Engineer: The target is the small subunit of a bacterial NADH-dependent nitrite reductase: MTQALKTRENTDIQQWMTVCTVTDIFPNTGVCALVEGQQVAIFRVQTNGEDKVFALSNYDPFSKANVLSRGILGDRQGVIKVASPIYKQNFNLATGECLDDESVSVPSYPVQIVDGNVQIGV

The starting binder is a nanobody: QVQLVESGGGLVQPGGSLRLSCAASRSLSSFHQMGWYRQAPGKERESVASHLVGDYTYYADSVKGRFTISRDNAKNTVYLQMNSLKPEDTAVYYCTTADWETGIKSWGQGTQVTVSS

Predicted starting complex, target first:
Amino acid sequence: MTQALKTRENTDIQQWMTVCTVTDIFPNTGVCALVEGQQVAIFRVQTNGEDKVFALSNYDPFSKANVLSRGILGDRQGVIKVASPIYKQNFNLATGECLDDESVSVPSYPVQIVDGNVQIGV
Amino acid sequence: QVQLVESGGGLVQPGGSLRLSCAASRSLSSFHQMGWYRQAPGKERESVASHLVGDYTYYADSVKGRFTISRDNAKNTVYLQMNSLKPEDTAVYYCTTADWETGIKSWGQGTQVTVSS
Repeated sequence: MTQALKTRENTDIQQWMTVCTVTDIFPNTGVCALVEGQQVAIFRVQTNGEDKVFALSNYDPFSKANVLSRGILGDRQGVIKVASPIYKQNFNLATGECLDDESVSVPSYPVQIVDGNVQIGV
Repeated sequence: QVQLVESGGGLVQPGGSLRLSCAASRSLSSFHQMGWYRQAPGKERESVASHLVGDYTYYADSVKGRFTISRDNAKNTVYLQMNSLKPEDTAVYYCTTADWETGIKSWGQGTQVTVSS
């Protein structure tokens, strides 16, 4: 029996996977979903009455723990971000880039809302 | 370590076009993010365009519709096609990549783009 090592690749979206409804996420908070074996933190940001969703890896490389969904949402000079609950590093919700350390970025996943359903591109 | 080499910068008139290239020393499949930042004089560095997971793209609002990010996996090269250039696009443009396994970003040394009459 051979378990193939899955090489991570940045390839085209193969399908959209529904993970929850937008109302399953309290405004300005995050939840974690398991998407094809990966923990994905999904954030609902409500600004001026408009909902937006963002999806990052739940893994925080600074604390080496799956905790980003529990982070504190906020804004830093117009950049919507999440602060990790452990050591407080801030990650750009749109791109996954760390605002406090230019050498670090976490995966940012395609995410959308269709008919009230939150979908992750896989 | 990943080495990134940018090229294609230069001086161009408003309304003109440039194509930036970034050759990476490793396969592009090893990165969850690859793209372009820029820094204008007196301003903070800003993200311009990126390939994200699933080859999904991010564009800054200021460049949407004018810039197109693309890549050639066989050449380990990322491109930025910049059309309808404006003086406010004047900046040093940096190629960046972020590693899947470590999350470590690599940065090129930058290429100057100047949009002036």

Where does it sit?

Analyst: On target loops around E9 to D12, A94 to E97 and E102 to P110, using all three CDRs and some framework. Numbering runs sequentially along each chain, not by an antibody scheme. Every structure and binding effect we discuss is a computed prediction, not a measurement. Each design is compared with the best so far, the incumbent.

Engineer: In the binder's CDR2, D55 makes a backbone-to-backbone hydrogen bond with target T11 and lies near the like charge of target D12. What is the expected effect of D55F?

Analyst: It is expected to diminish binding greatly. The design has no reliable docked position. Phenylalanine removes the charge repulsion, but its large ring may be a poor match for this polar stretch.

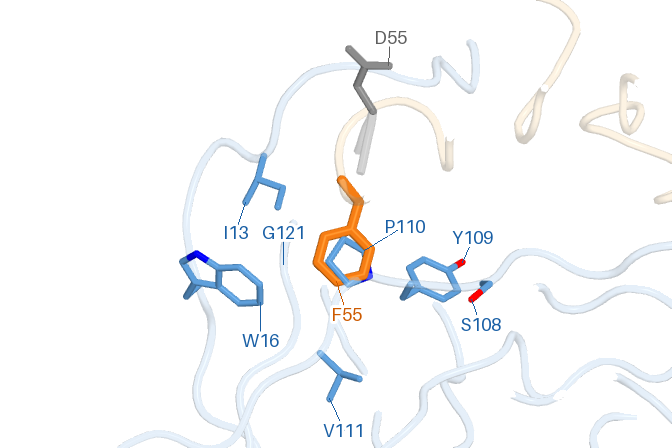
D55F overlaid on the earlier pose near target I13, W16 and P110, with the old side chain gray, the new one orange and target residues blue. These views use one predicted model apiece and draw its polar contacts as dashes; a bond that most other predictions lack is treated as absent in the text.

Engineer: Binder G54, next door, also pairs its backbone with target T11. Give a verdict on G54P: tighter, looser or the same?

Analyst: Much looser, by prediction, with no dependable binding geometry. Proline lacks a backbone NH and cannot adopt many of glycine's angles, so it probably disrupts the loop's shape.

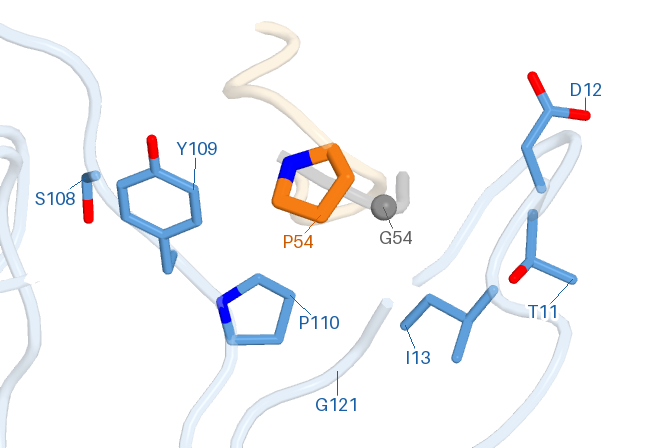
G54P beside target T11, D12 and I13.

Engineer: In CDR1, binder S29 rests against target E9. Does S29Q make a weaker binder?

Analyst: Not weaker, just about equivalent in the prediction. Glutamine finds no lasting contact, and binder G54 loses its bond to target T11. Neither interaction seems essential. The starting design remains the incumbent.

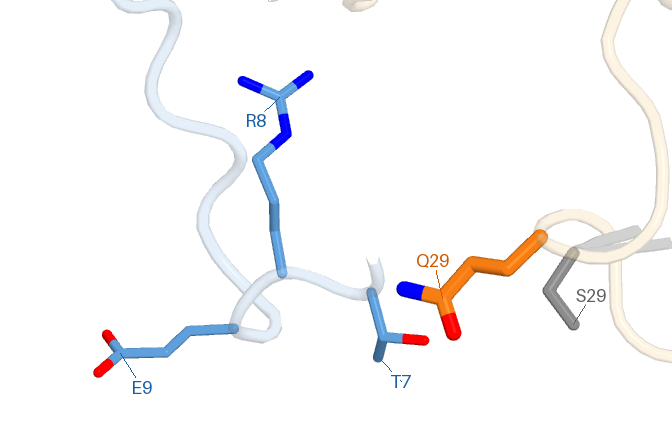
S29Q near target T7, R8 and E9.

Engineer: Back to binder D55, bonded to target T11 and close to D12. What should we expect from D55E?

Analyst: Diminished binding is expected, and the complex cannot be placed with confidence. Glutamate keeps the negative charge and adds length, which plausibly makes for an awkward fit without relieving the repulsion.

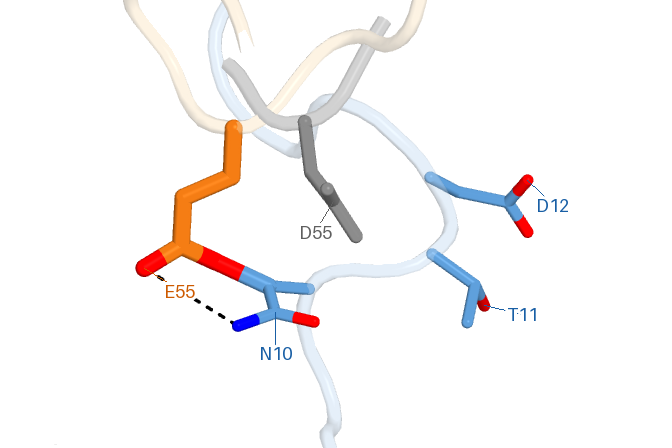
D55E alongside target N10, T11 and D12.

Engineer: In CDR3, binder I104 only grazes target S103. Is I104R tighter, looser or the same?

Analyst: Predicted tighter, so this design becomes the incumbent. Arginine hydrogen-bonds to target S103, while binder D55 loses its backbone bond to T11. Replacing a hydrophobic side chain that has little to pack against may help, but this design alone cannot separate that from the new bond.

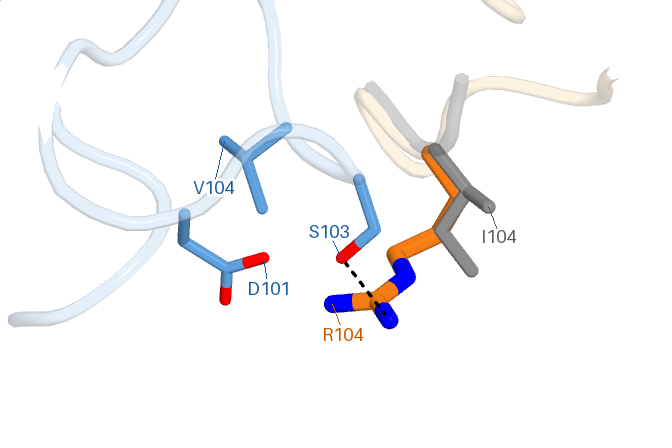
I104R next to target D101, S103 and V104.

Engineer: With R104 in place, binder D55 just brushes target Q14. Does D55N weaken binding?

Analyst: No, it is predicted to strengthen it, and N55 carries forward. Its backbone hydrogen-bonds to target N10, and its side chain to D12. Elsewhere, binder S29 gains packing on E9 and binder L52 comes off T95. Asparagine keeps aspartate's size but is neutral and can donate a hydrogen bond to an acid. Although phenylalanine and glutamate are judged in an earlier background, the comparison suggests this position suits something short, polar and uncharged.

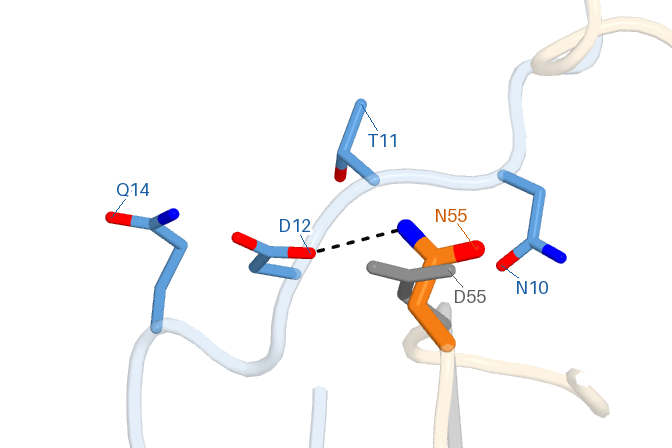
D55N with target N10, T11, D12 and Q14.

Engineer: Binder V53, in CDR2, lies against target P107, S108, Y109 and P110, and pairs its backbone with S108. What is the expected effect of V53L?

Analyst: A large expected loss of binding. Leucine retains only the packing on Y109, the backbone bond goes, and binder W100 loses contact with target N10. Compact valine apparently fits closely here, and the longer leucine may hold the backbones apart.

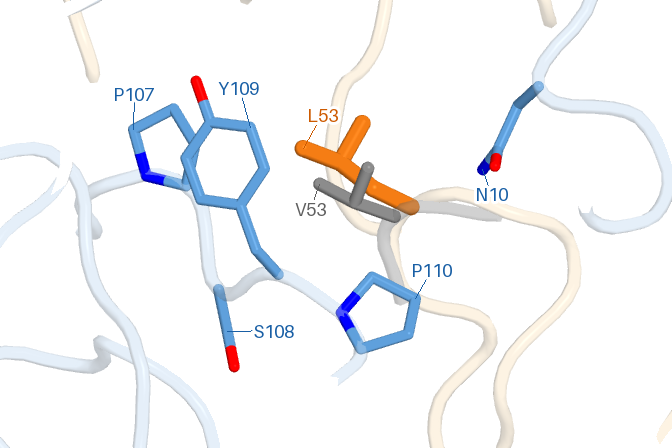
V53L by target N10 and the P107 to P110 stretch.

Engineer: In CDR1, binder H32 packs against target S105, V106 and P107 and hydrogen-bonds to the S105 backbone. Your verdict on H32W?

Analyst: Far looser in the model, with no trustworthy arrangement of the pair. Tryptophan's double ring is probably too big for the space histidine fills.

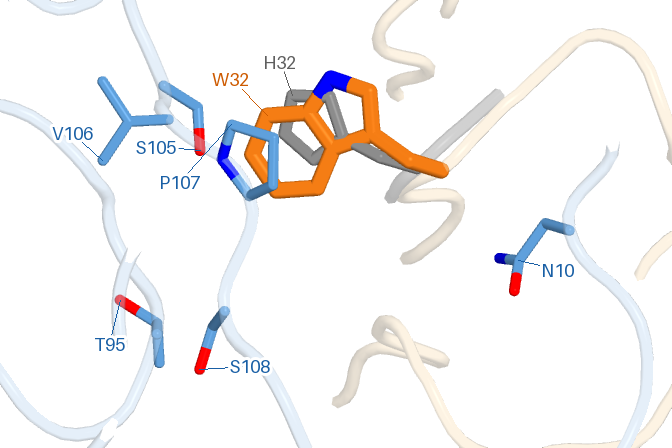
H32W overlaid on the earlier pose, with target S105, V106 and P107.

Engineer: Binder Y58, in CDR2, sits against target A94 and T95. Is Y58W a weaker binder?

Analyst: Stronger, in fact, as predicted, and it is the new incumbent, carrying R104, N55 and W58. Tryptophan packs on T95, though no longer on A94, and binder L52 regains its own T95 contact. The broader ring may cover that threonine better or help seat CDR2.

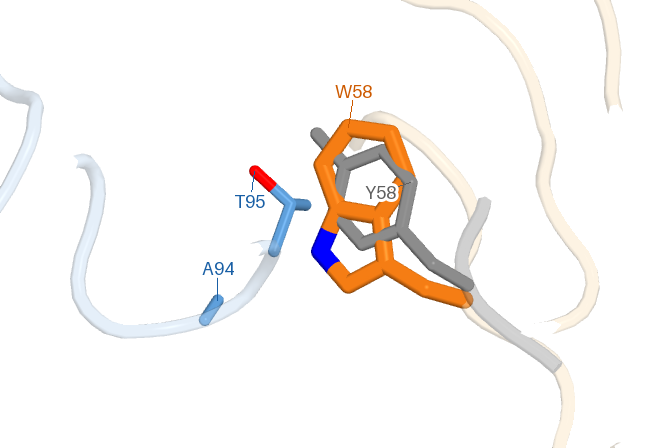
Y58W against target A94 and T95.

Engineer: That CDR2 residue, L52, touches target T95 and S108, and its backbone hydrogen-bonds to N10. What do you expect from L52I?

Analyst: Sharply diminished binding is the prediction. Isoleucine keeps the N10 bond and the S108 contact but trades T95 for P110, which binder V53 stops touching. Binder Q33 and W107 gain hydrogen bonds to the backbones of target T95 and E102, respectively, and binder Y56 reaches target W16, yet these do not compensate. Branching closer to the backbone may alter how the loop settles.

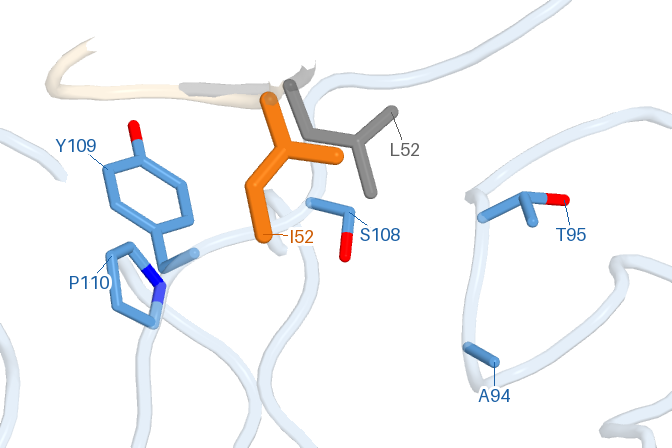
L52I among target T95, S108 and P110.

Engineer: In the incumbent, binder R104 now makes only glancing contact with target S103. Tighter, looser or the same with R104Y?

Analyst: Much the same, by prediction, so arginine stays. Tyrosine packs on target V104 with no clear benefit. This suggests that the positive charge is not required.

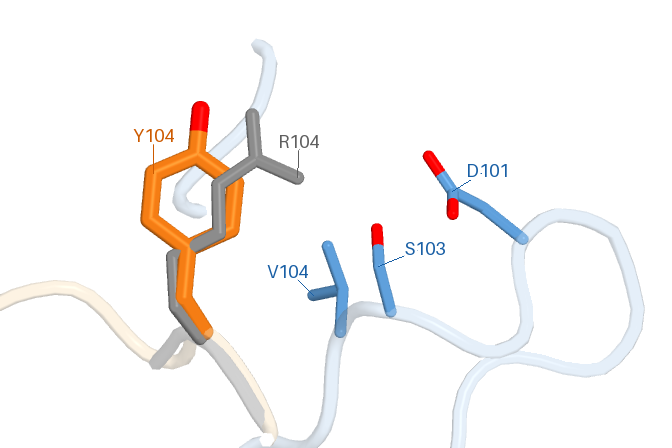
R104Y near target D101, S103 and V104.

Engineer: Take binder H32 again, lying along target S105 to P107 and bonded to the S105 backbone. Does H32F weaken binding?

Analyst: The modelled binding is about equivalent, and histidine stays. Phenylalanine preserves the packing without the hydrogen bond. Binder Q33 swaps its bond to target E97 for one to the T95 backbone, and binder V53 loses P110. A single flat ring seems to matter more at position 32 than the bond does.

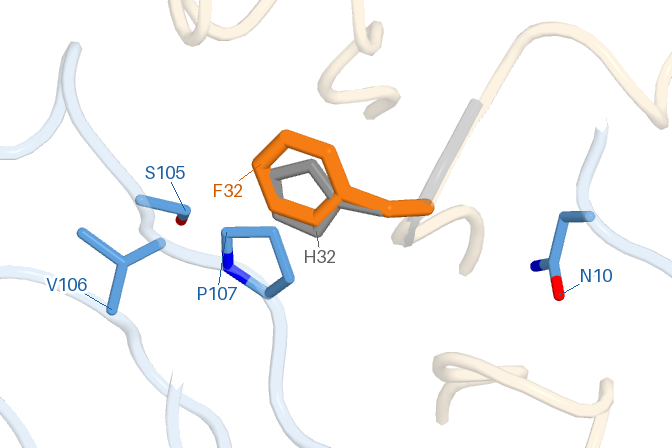
H32F beside target S105, V106 and P107.

Engineer: What is the expected effect of R104S, given that binder R104 hardly meets target S103?

Analyst: Essentially none is expected, and the incumbent holds. Serine also just skims S103, and binder Q33 stops packing on target E97. With arginine, tyrosine and serine faring alike, the earlier gain may come from removing isoleucine. The contacts do not settle why.

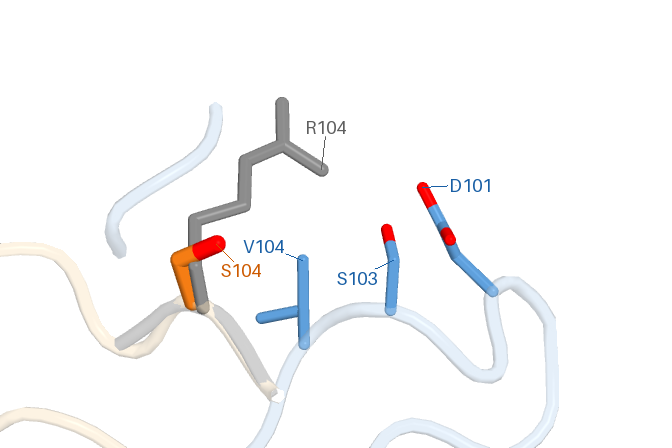
R104S with target D101, S103 and V104.

Engineer: Binder S29 now pairs its backbone with that of target N10. What is the verdict on S29G?

Analyst: Predicted about the same, so serine remains. Glycine makes the same backbone bond, which needs no side chain. Together with the glutamine result, that points to a tolerant position.

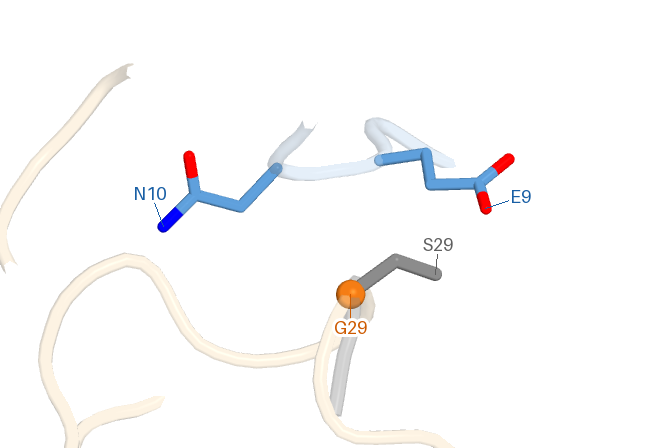
S29G next to target E9 and N10.

Engineer: Does H32R make a weaker binder? It replaces the binder ring that covers target S105 to P107 and bonds to the S105 backbone.

Analyst: Yes, a far weaker one in the prediction, with no convincing docked pose. Arginine can donate hydrogen bonds, but it is long, flexible and charged, and probably cannot reproduce the compact ring packing that histidine and phenylalanine share.

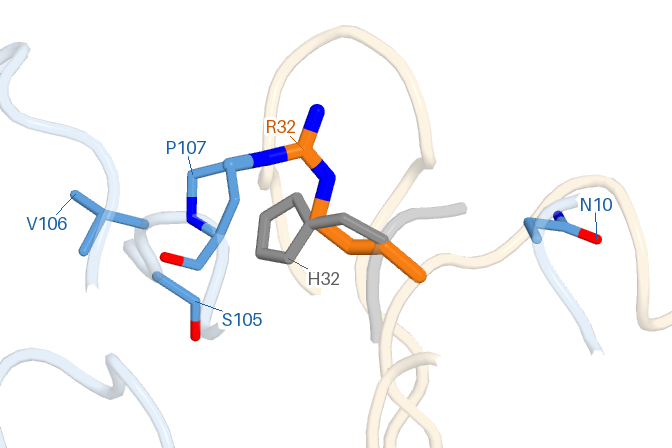
H32R near target N10, S105, V106 and P107.

Engineer: In CDR3, binder K105 forms a salt bridge with target E97, pairs its backbone with S103 and packs along S103, V104 and S105. What should K105Y do?

Analyst: It is expected to reduce binding heavily, and the model gives no secure placement. Tyrosine cannot form the salt bridge, and its rigid ring may not fit where lysine's slender chain runs. Either could be responsible.

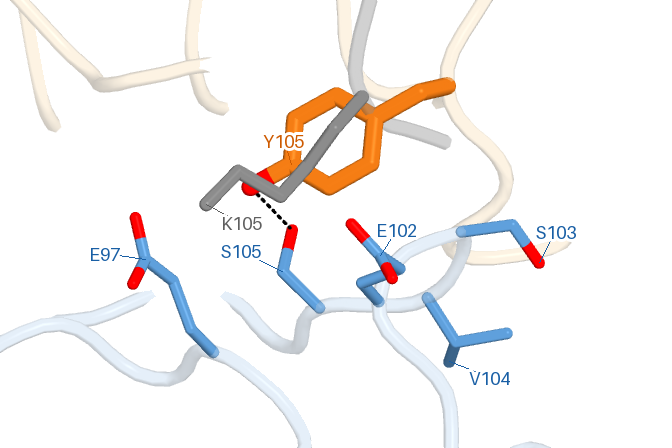
K105Y with target E97 and E102 to S105.

Engineer: Consider binder L52 again, packed on target T95 and S108 with a backbone bond to N10. Is L52R tighter, looser or the same?

Analyst: Computed to be much looser. Arginine keeps the N10 bond and T95 packing, adds a hydrogen bond to the T95 backbone and forms a salt bridge with target E97, but loses S108. Those attractive additions do not explain the result. Leucine alone among the residues tried touches both T95 and S108, so its particular shape may be what counts.

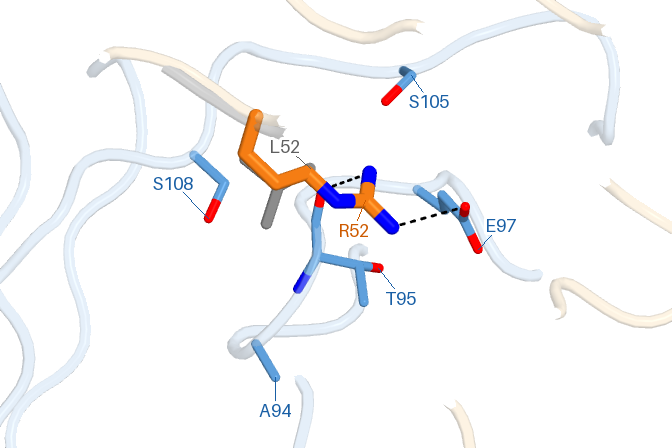
L52R among target T95, E97, S105 and S108.

Engineer: Which design is best overall?

Analyst: The one combining I104R, D55N and Y58W: QVQLVESGGGLVQPGGSLRLSCAASRSLSSFHQMGWYRQAPGKERESVASHLVGNYTWYADSVKGRFTISRDNAKNTVYLQMNSLKPEDTAVYYCTTADWETGRKSWGQGTQVTVSS

It is predicted to bind far better than the start, with a confidently modelled interface.

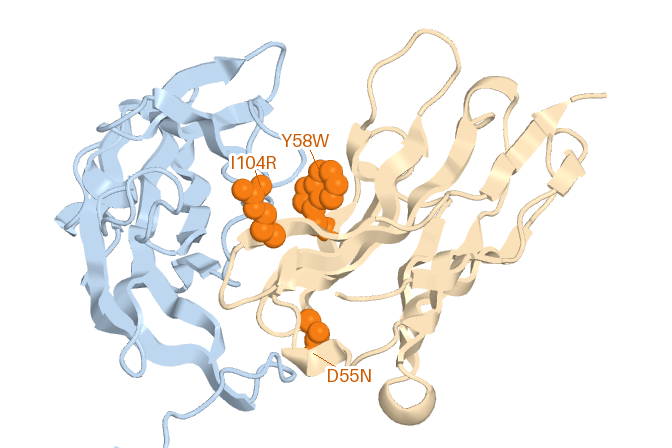
The whole final complex, with the target pale blue, the binder pale orange and the side chains that differ from the start as orange spheres.

Engineer: So what does this target want from a binder?

Analyst: The predictions favor a close steric fit along target T95 and S105 to P110. On the binder, that means leucine at 52, valine at 53, a single aromatic ring at 32, either histidine or phenylalanine, and tryptophan over tyrosine at 58. Facing target N10 to I13, they favor glycine over proline at 54 and a short, neutral hydrogen-bond donor, asparagine, at 55. They also favor keeping binder K105 against target E97.

Binder Q33, Y37 and S47 hydrogen-bond to that same E97, R45 and R71 form salt bridges with target E102 and D12, respectively, and Y56, W100 and W107 add packing, though no mutation tests their importance. Binder positions 29 and 104 look permissive, with isoleucine the poorer choice at 104.

The predictions argue against acidic or bulky residues at 55, tryptophan or arginine at 32, tyrosine at 105, and even conservative-looking swaps at 52 and 53, where fit appears to outweigh extra polar contacts.